# Mutating a minibinder against a barstar-like protein

The starting design is a helical minibinder of 70 residues: SESRAQRLVKRVLKIIKEDHPEVQDDEPKLQKLIKKELEEELEEVEGLDEGTKKITAAQFVRLVMAEYNQ

Its target is a barstar (barnase inhibitor) domain-containing protein from Micromonosporaceae: MASFTEQETERQWDYELLYDGAVTGFISEAMLDHVITELVSLGYGIAEVRGGTGAPMLLKLLESVPAHYDYAVGNLSATMDALRYLDLSGRTGWALVIRRFDETFAADPDWARGLCDVVTRASYEHLLKGDRFLMLVQSPVELPLGELGGERPAWRTREPHSHHAESQ

Co-folded model of the target and the binder:
């Protein structure tokens, strides 16, 4: 009985995604939709916005996520604080979803990279409290987001945990 | 101004540099030792399930390695 629990935990989508880092890229919206469905089935909260930049997008994205404090997102330092103080304890975890992140990147590449960096840093603080926090970005092309925690984010074009059963 | 993550990384780095200077040029052994020290530190954190400990250790090995290499 106990041995099955560890095996099942290692094959779950949130484990595979978060093991690689807090930020994961998706080319296909259909693949992203599948991953979101799996995270919801695991008990994740989902906050979603379509691409934009700065405080207006972030306020819209975070408005459904519980927080311990009122917050500002007028710059990335303030955003880091806002993300650190989110109250994630009510669910298995939380995923921030940004579709068409290529539009965010095109508008301000440095800001887009900075956002990914502060989300990654905030996720470390949440992990140390036992809370799982990740961001899923969608773009029709891979984006050069740089290294986050010493590693480039993965860009998934296929199901990450799919066991390909041969139908032919 | 120091986060909990920064304090953990610095504590593990100190242990490795002070107690195990002999592994500095053997990256596989260094990473294995860092992971071991991280896992020991994470056992002291209340409320972490095993999956979260494994995720955290994997991510923090990269952070400690980055700081070790300057």

The binder's third helix lies across target Y15, L18, Y19, Y124, L127 and L128. Its N-terminal end meets target E125, and a loop reaches target R132. Every structure here, and every gain or loss in binding, is a computational estimate rather than a measurement. Each design is made from, and compared with, the best so far, called the parent.

## Design 1

Problem: R4 contacts target E125 and L128, K54 target E10 and Y15, I55 target Y15, L18 and L127, and L63 target Y124 and G149. What is the predicted consequence of R4E, K54Y, I55F and L63I?

Solution: A steep decline. No reliable pose emerges, and the four effects cannot be separated.

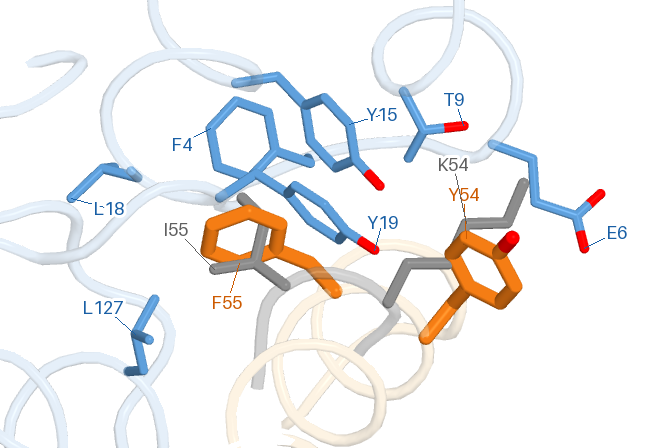
I55F and K54Y near target Y15, L18 and Y19, with old side chains gray, new ones orange and target residues blue. Dashes in these pictures mark polar contacts in a single prediction; some don't hold up in repeat predictions, and the text doesn't count them.

## Design 2

Problem: Loop residue D49 forms a salt bridge with target R132. Would D49Q strengthen the modelled grip?

Solution: No, it weakens it greatly, leaving the pose uncertain. Neutral glutamine cannot form that bridge, which suggests the charge matters.

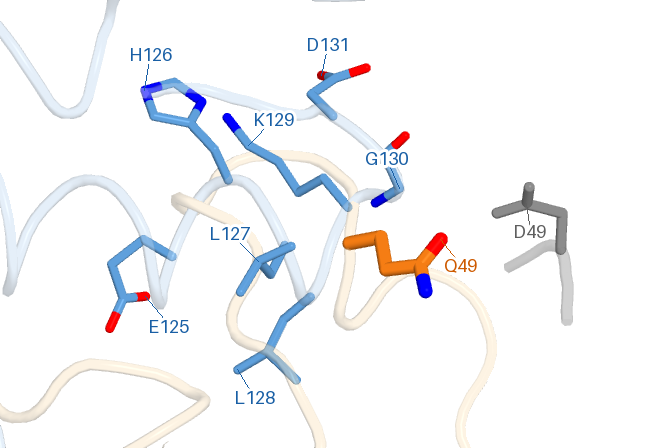
D49Q, overlaid on the parent's pose, near target K129, G130 and D131.

## Design 3

Problem: S3 hydrogen-bonds to target E125, R7 has no lasting contact, G51 grazes target Y15 and R132, and I55 meets target Y15, L18 and L127. Do S3K, R7K, G51L and I55L strengthen or weaken the predicted complex?

Solution: They weaken it sharply. L51 rests against target Y15 and R132, but L55 trades target L127 for Y19, and K3 sits beside target R84. Repulsion between those positive charges may contribute.

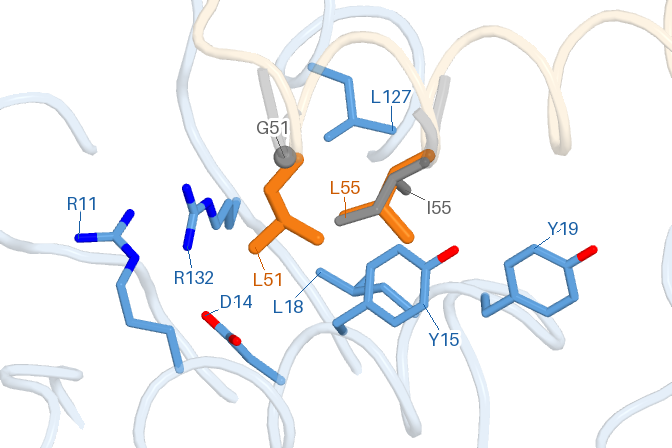
I55L and G51L near target Y15, Y19, L127 and R132.

## Design 4

Problem: L63, late in helix 3, lies against target Y124 and G149. Is a colleague justified in expecting L63N to bind more poorly?

Solution: Yes, predicted binding is far poorer, with no dependable pose. A polar amide may be costly to bury against the tyrosine ring.

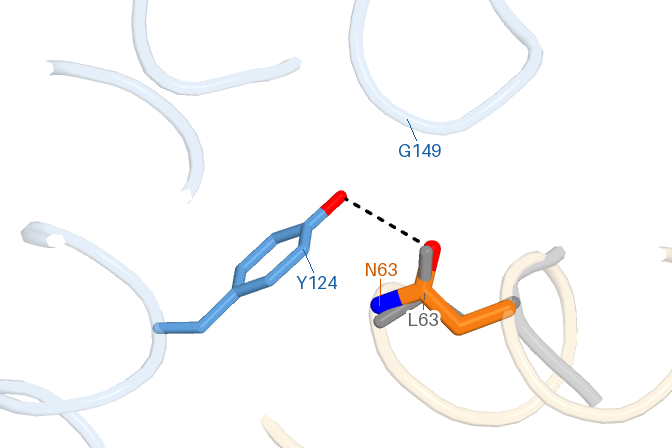
L63N near target Y124 and G149.

## Design 5

Problem: I55, in helix 3, nestles among target Y15, L18 and L127. In brief, what does I55Y do to computed binding?

Solution: A large decline. The binder cannot be placed with confidence; tyrosine is probably too bulky for this hydrophobic spot.

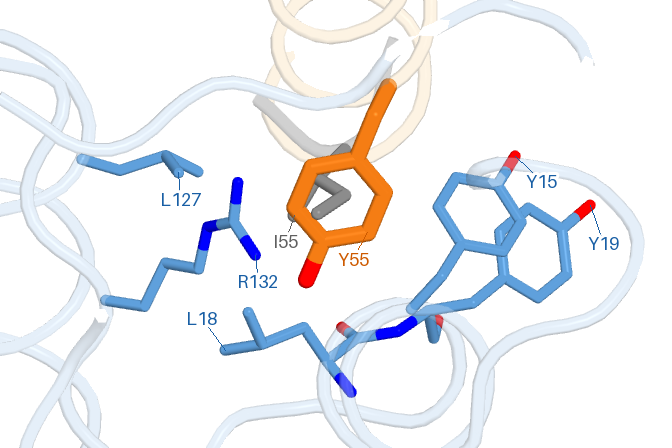
I55Y near target Y15, L18 and L127.

## Design 6

Problem: Beyond I55's hydrophobic patch, Q59 and R62 hydrogen-bond to the target backbone at L18 and Y19 respectively, while F60 covers target Y124 and L128. Would I55V, Q59G, F60L and R62K tighten the predicted grip?

Solution: No, it loosens considerably. K62 forms a salt bridge with target E151, but both backbone bonds disappear, V55 loses target L127 and L60 loses target L128. Smaller side chains probably fill the site less well, and glycine may destabilize the helix.

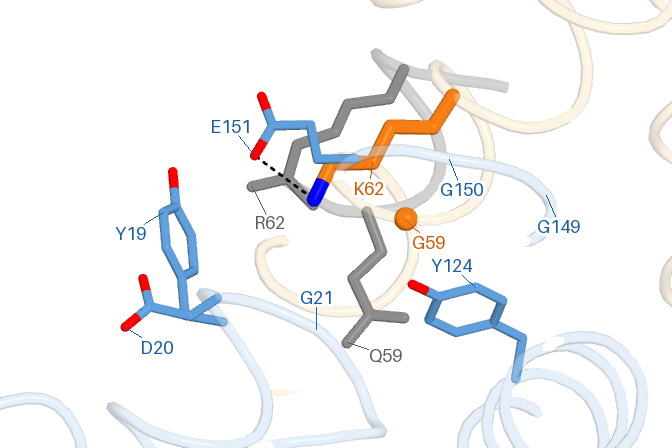
R62K and Q59G near target Y19, Y124 and E151.

## Design 7

Problem: R4, Q59 and R62 all hydrogen-bond to the target backbone, and L63 leans on target Y124. Do R4N, Q59T, R62H and L63R strengthen or weaken the modelled complex?

Solution: They weaken it severely, and no trustworthy pose remains. The shorter replacements may fail to reach the backbone, though no single mutation can be blamed.

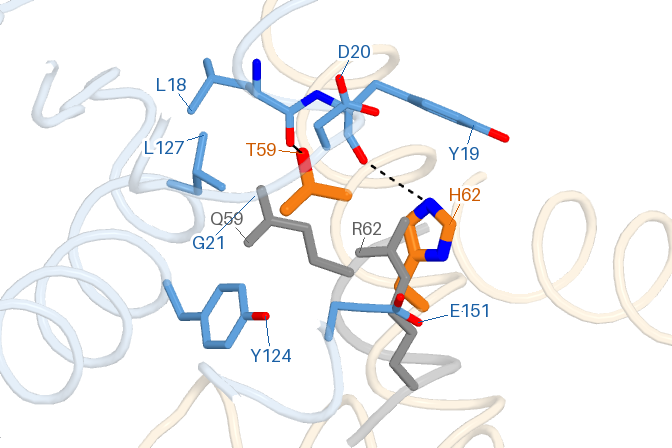
Q59T and R62H near target L18, Y19 and E151.

## Design 8

Problem: L42, in helix 2, only brushes target L128. Is it true that L42V lowers predicted binding?

Solution: Yes, by a wide margin, with the pose unresolved. So faint a contact does not explain this; β-branched valine might disturb the binder's own helix.

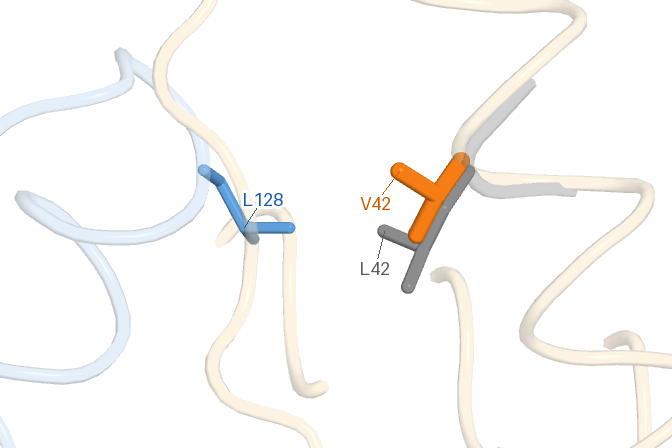
L42V, overlaid on the parent's pose, near target L128.

## Design 9

Problem: S3 and R4 hold target E125, I55 sits against target Y15, L18 and L127, and T56 skims target L127 and L128. What binding consequence is expected from S3E, R4K, I55L and T56V?

Solution: A major decline, without a credible pose. Placing glutamate near target E125 is one possible cause among several.

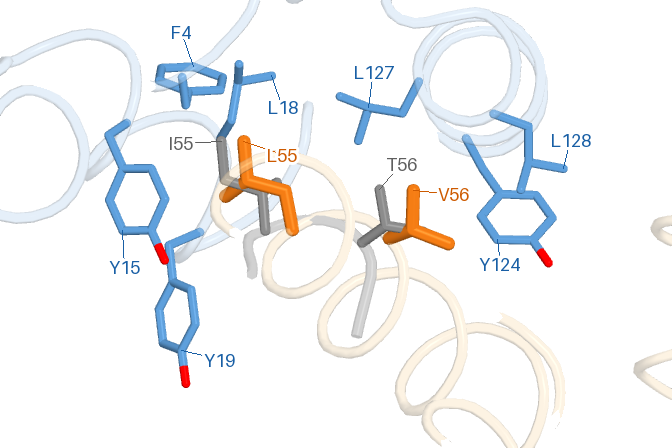
I55L and T56V near target L18, L127 and L128.

## Design 10

Problem: Q59, midway along helix 3, bonds to the backbone of target L18 and touches target Y124. Would Q59K strengthen the computed grip?

Solution: No, it becomes much weaker. Lysine keeps those contacts and reaches target L127 and E151, but R62 loses its bond to target Y19, and T52 its contact with target L127. The longer, charged side chain appears to unsettle its neighbours.

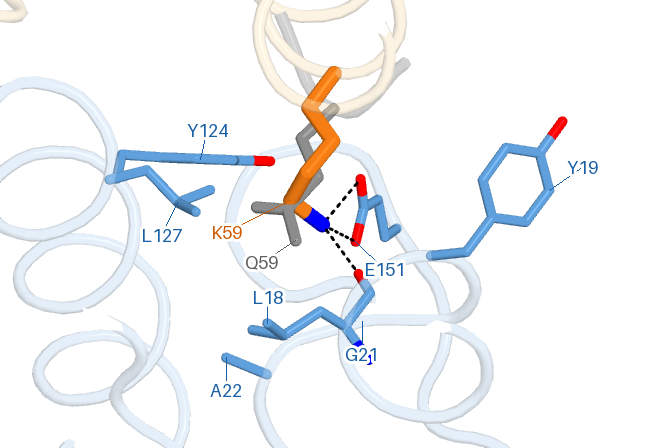
Q59K near target L18, Y124, L127 and E151.

## Design 11

Problem: R62, in helix 3, bonds to the backbone of target Y19 and lies along target E151. Does R62M strengthen or weaken the predicted complex?

Solution: It weakens it. Methionine still touches target E151, but its side chain cannot donate a hydrogen bond, which likely accounts for the loss.

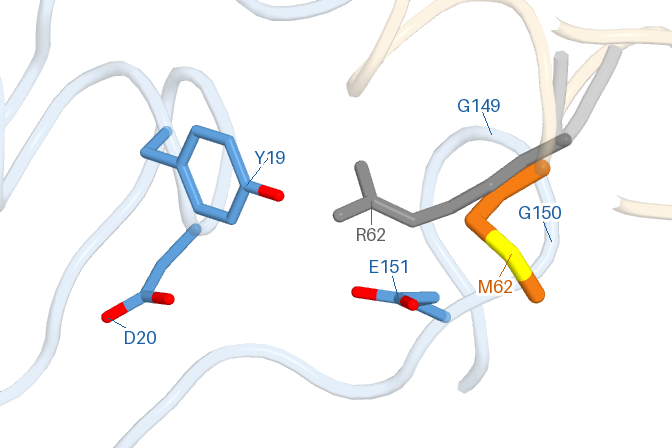
R62M near target Y19 and E151.

## Design 12

Problem: Q59 offers its amide to the backbone of target L18. A colleague expects Q59M to bind more poorly than the parent; do the predictions agree?

Solution: Yes, far more poorly. Methionine fits against target L18, Y124 and L127 without the hydrogen bond, and binder R4 and T52 lose some packing. Hydrophobic contact seems a poor substitute for the amide.

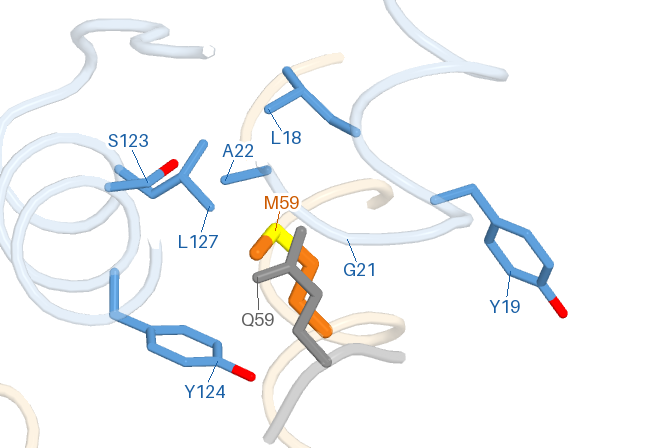
Q59M near target L18, Y124 and L127.

## Design 13

Problem: A5, early in helix 1, bonds to target E125 through its backbone. What is the predicted consequence of A5S?

Solution: Improvement. Serine keeps that bond and adds another from its hydroxyl, probably securing the same carboxylate more firmly. A5S is carried forward.

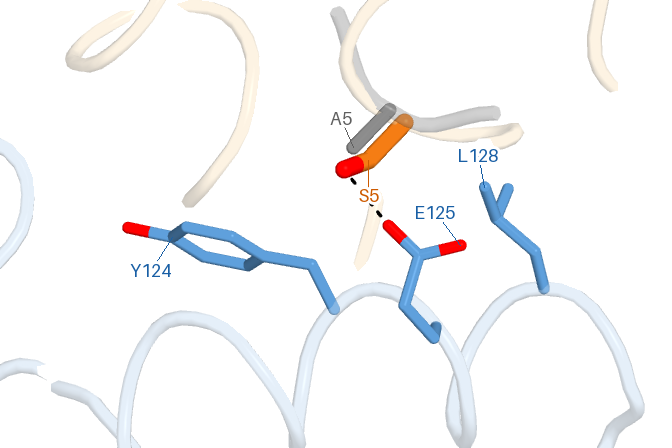
A5S near target Y124, E125 and L128.

## Design 14

Problem: E50, at the start of helix 3, has no stable target partner. Would E50R strengthen the modelled grip?

Solution: Yes, and it joins A5S in the parent. The contacts explain little: arginine only grazes target E6, and R62 loses a salt bridge that the previous parent made with target E151. A positive charge may suit the target's acidic N-terminal stretch.

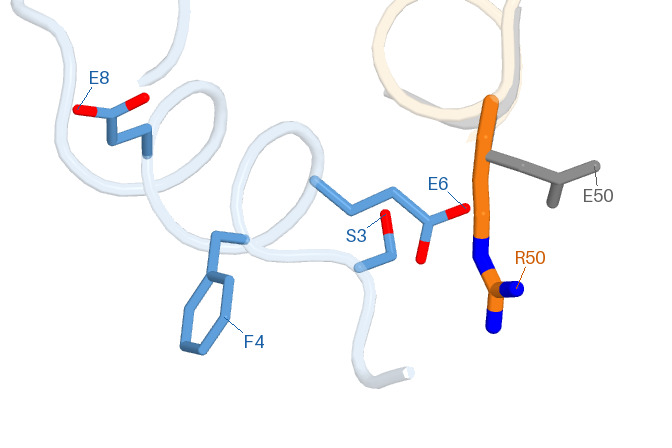
E50R near target E6 and E8.

## Design 15

Problem: K54 pairs with target E10 and touches target Y15, L63 rests on target Y124, and L30 and V61 lack consistent target contacts. Do L30K, K54E, V61T and L63A strengthen or weaken the computed complex?

Solution: They strengthen it, and all four are kept. E54 hydrogen-bonds to target Y15, while A63 scarcely reaches the target. T56 now meets target L127, and R62 regains its bridge to target E151. Helix 3 may seat better, but no mutation can be credited alone.

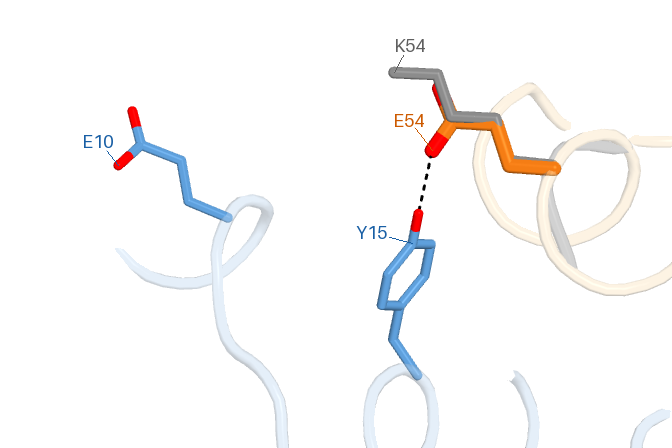
K54E near target E10 and Y15.

## Design 16

Problem: S3 and S5 bond to target E125, L42 brushes target L128, and A58 touches target Y19. Is it true that S3E, S5Y, L42P and A58M reduce predicted binding?

Solution: Yes, heavily. The pose shifts, E3 and Y5 make no bonds to target E125, R4 releases target L128, and D49 parts from target R132. Losing both serines may contribute, as may proline's tendency to break helices.

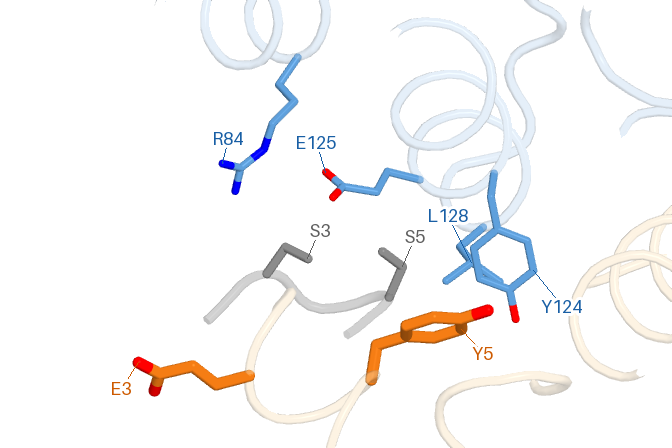
S5Y and S3E near target R84, Y124 and E125.

## Design 17

Problem: A63 makes only glancing contact with target Y124 and G149. What is the expected binding consequence of A63I?

Solution: A large decline. Isoleucine presses against both, but R62 loses its bridge to target E151, and R4 its backbone partner at target L128. The branched bulk may nudge the binder out of position.

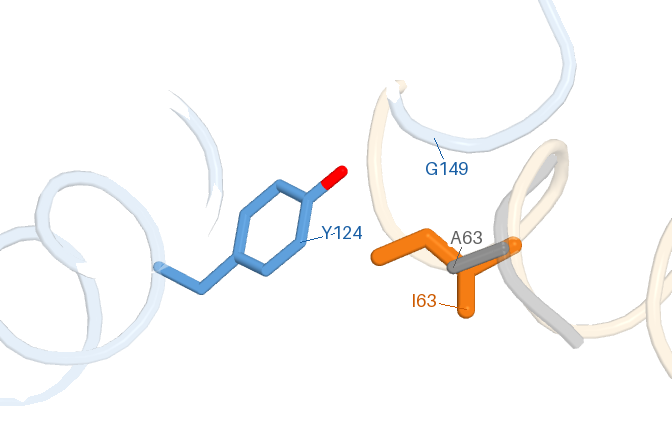
A63I near target Y124 and G149.

## What the target wants

Design 15 is the best overall, with predicted binding far better than the start. It carries A5S, L30K, E50R, K54E, V61T and L63A: SESRSQRLVKRVLKIIKEDHPEVQDDEPKKQKLIKKELEEELEEVEGLDRGTKEITAAQFTRAVMAEYNQ

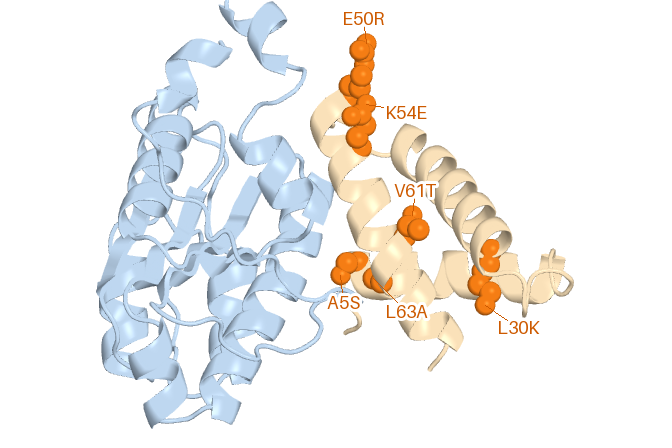
The final complex, with the target pale blue, the binder pale orange and side chains that differ from the start as orange spheres.

The predictions favor a helix with closely fitted hydrophobic side chains: I55 against target Y15, L18 and L127, A58 against target Y19, and F60 against target Y124 and L128. Around these they favor polar anchors: Q59, R62 and R4 donating hydrogen bonds to the target backbone, serines at 3 and 5 holding target E125, and acidic D49, alongside T52, engaging target R132. Arginine is preferred to glutamate at 50, while E54 and A63 entered as part of a group.

They disfavor tyrosine at binder position 55, lysine or methionine at 59, methionine at 62, asparagine or isoleucine at 63, glutamine at 49 and valine at 42. Extra packing tends to fare poorly in the models when it comes at the expense of existing hydrogen bonds and salt bridges.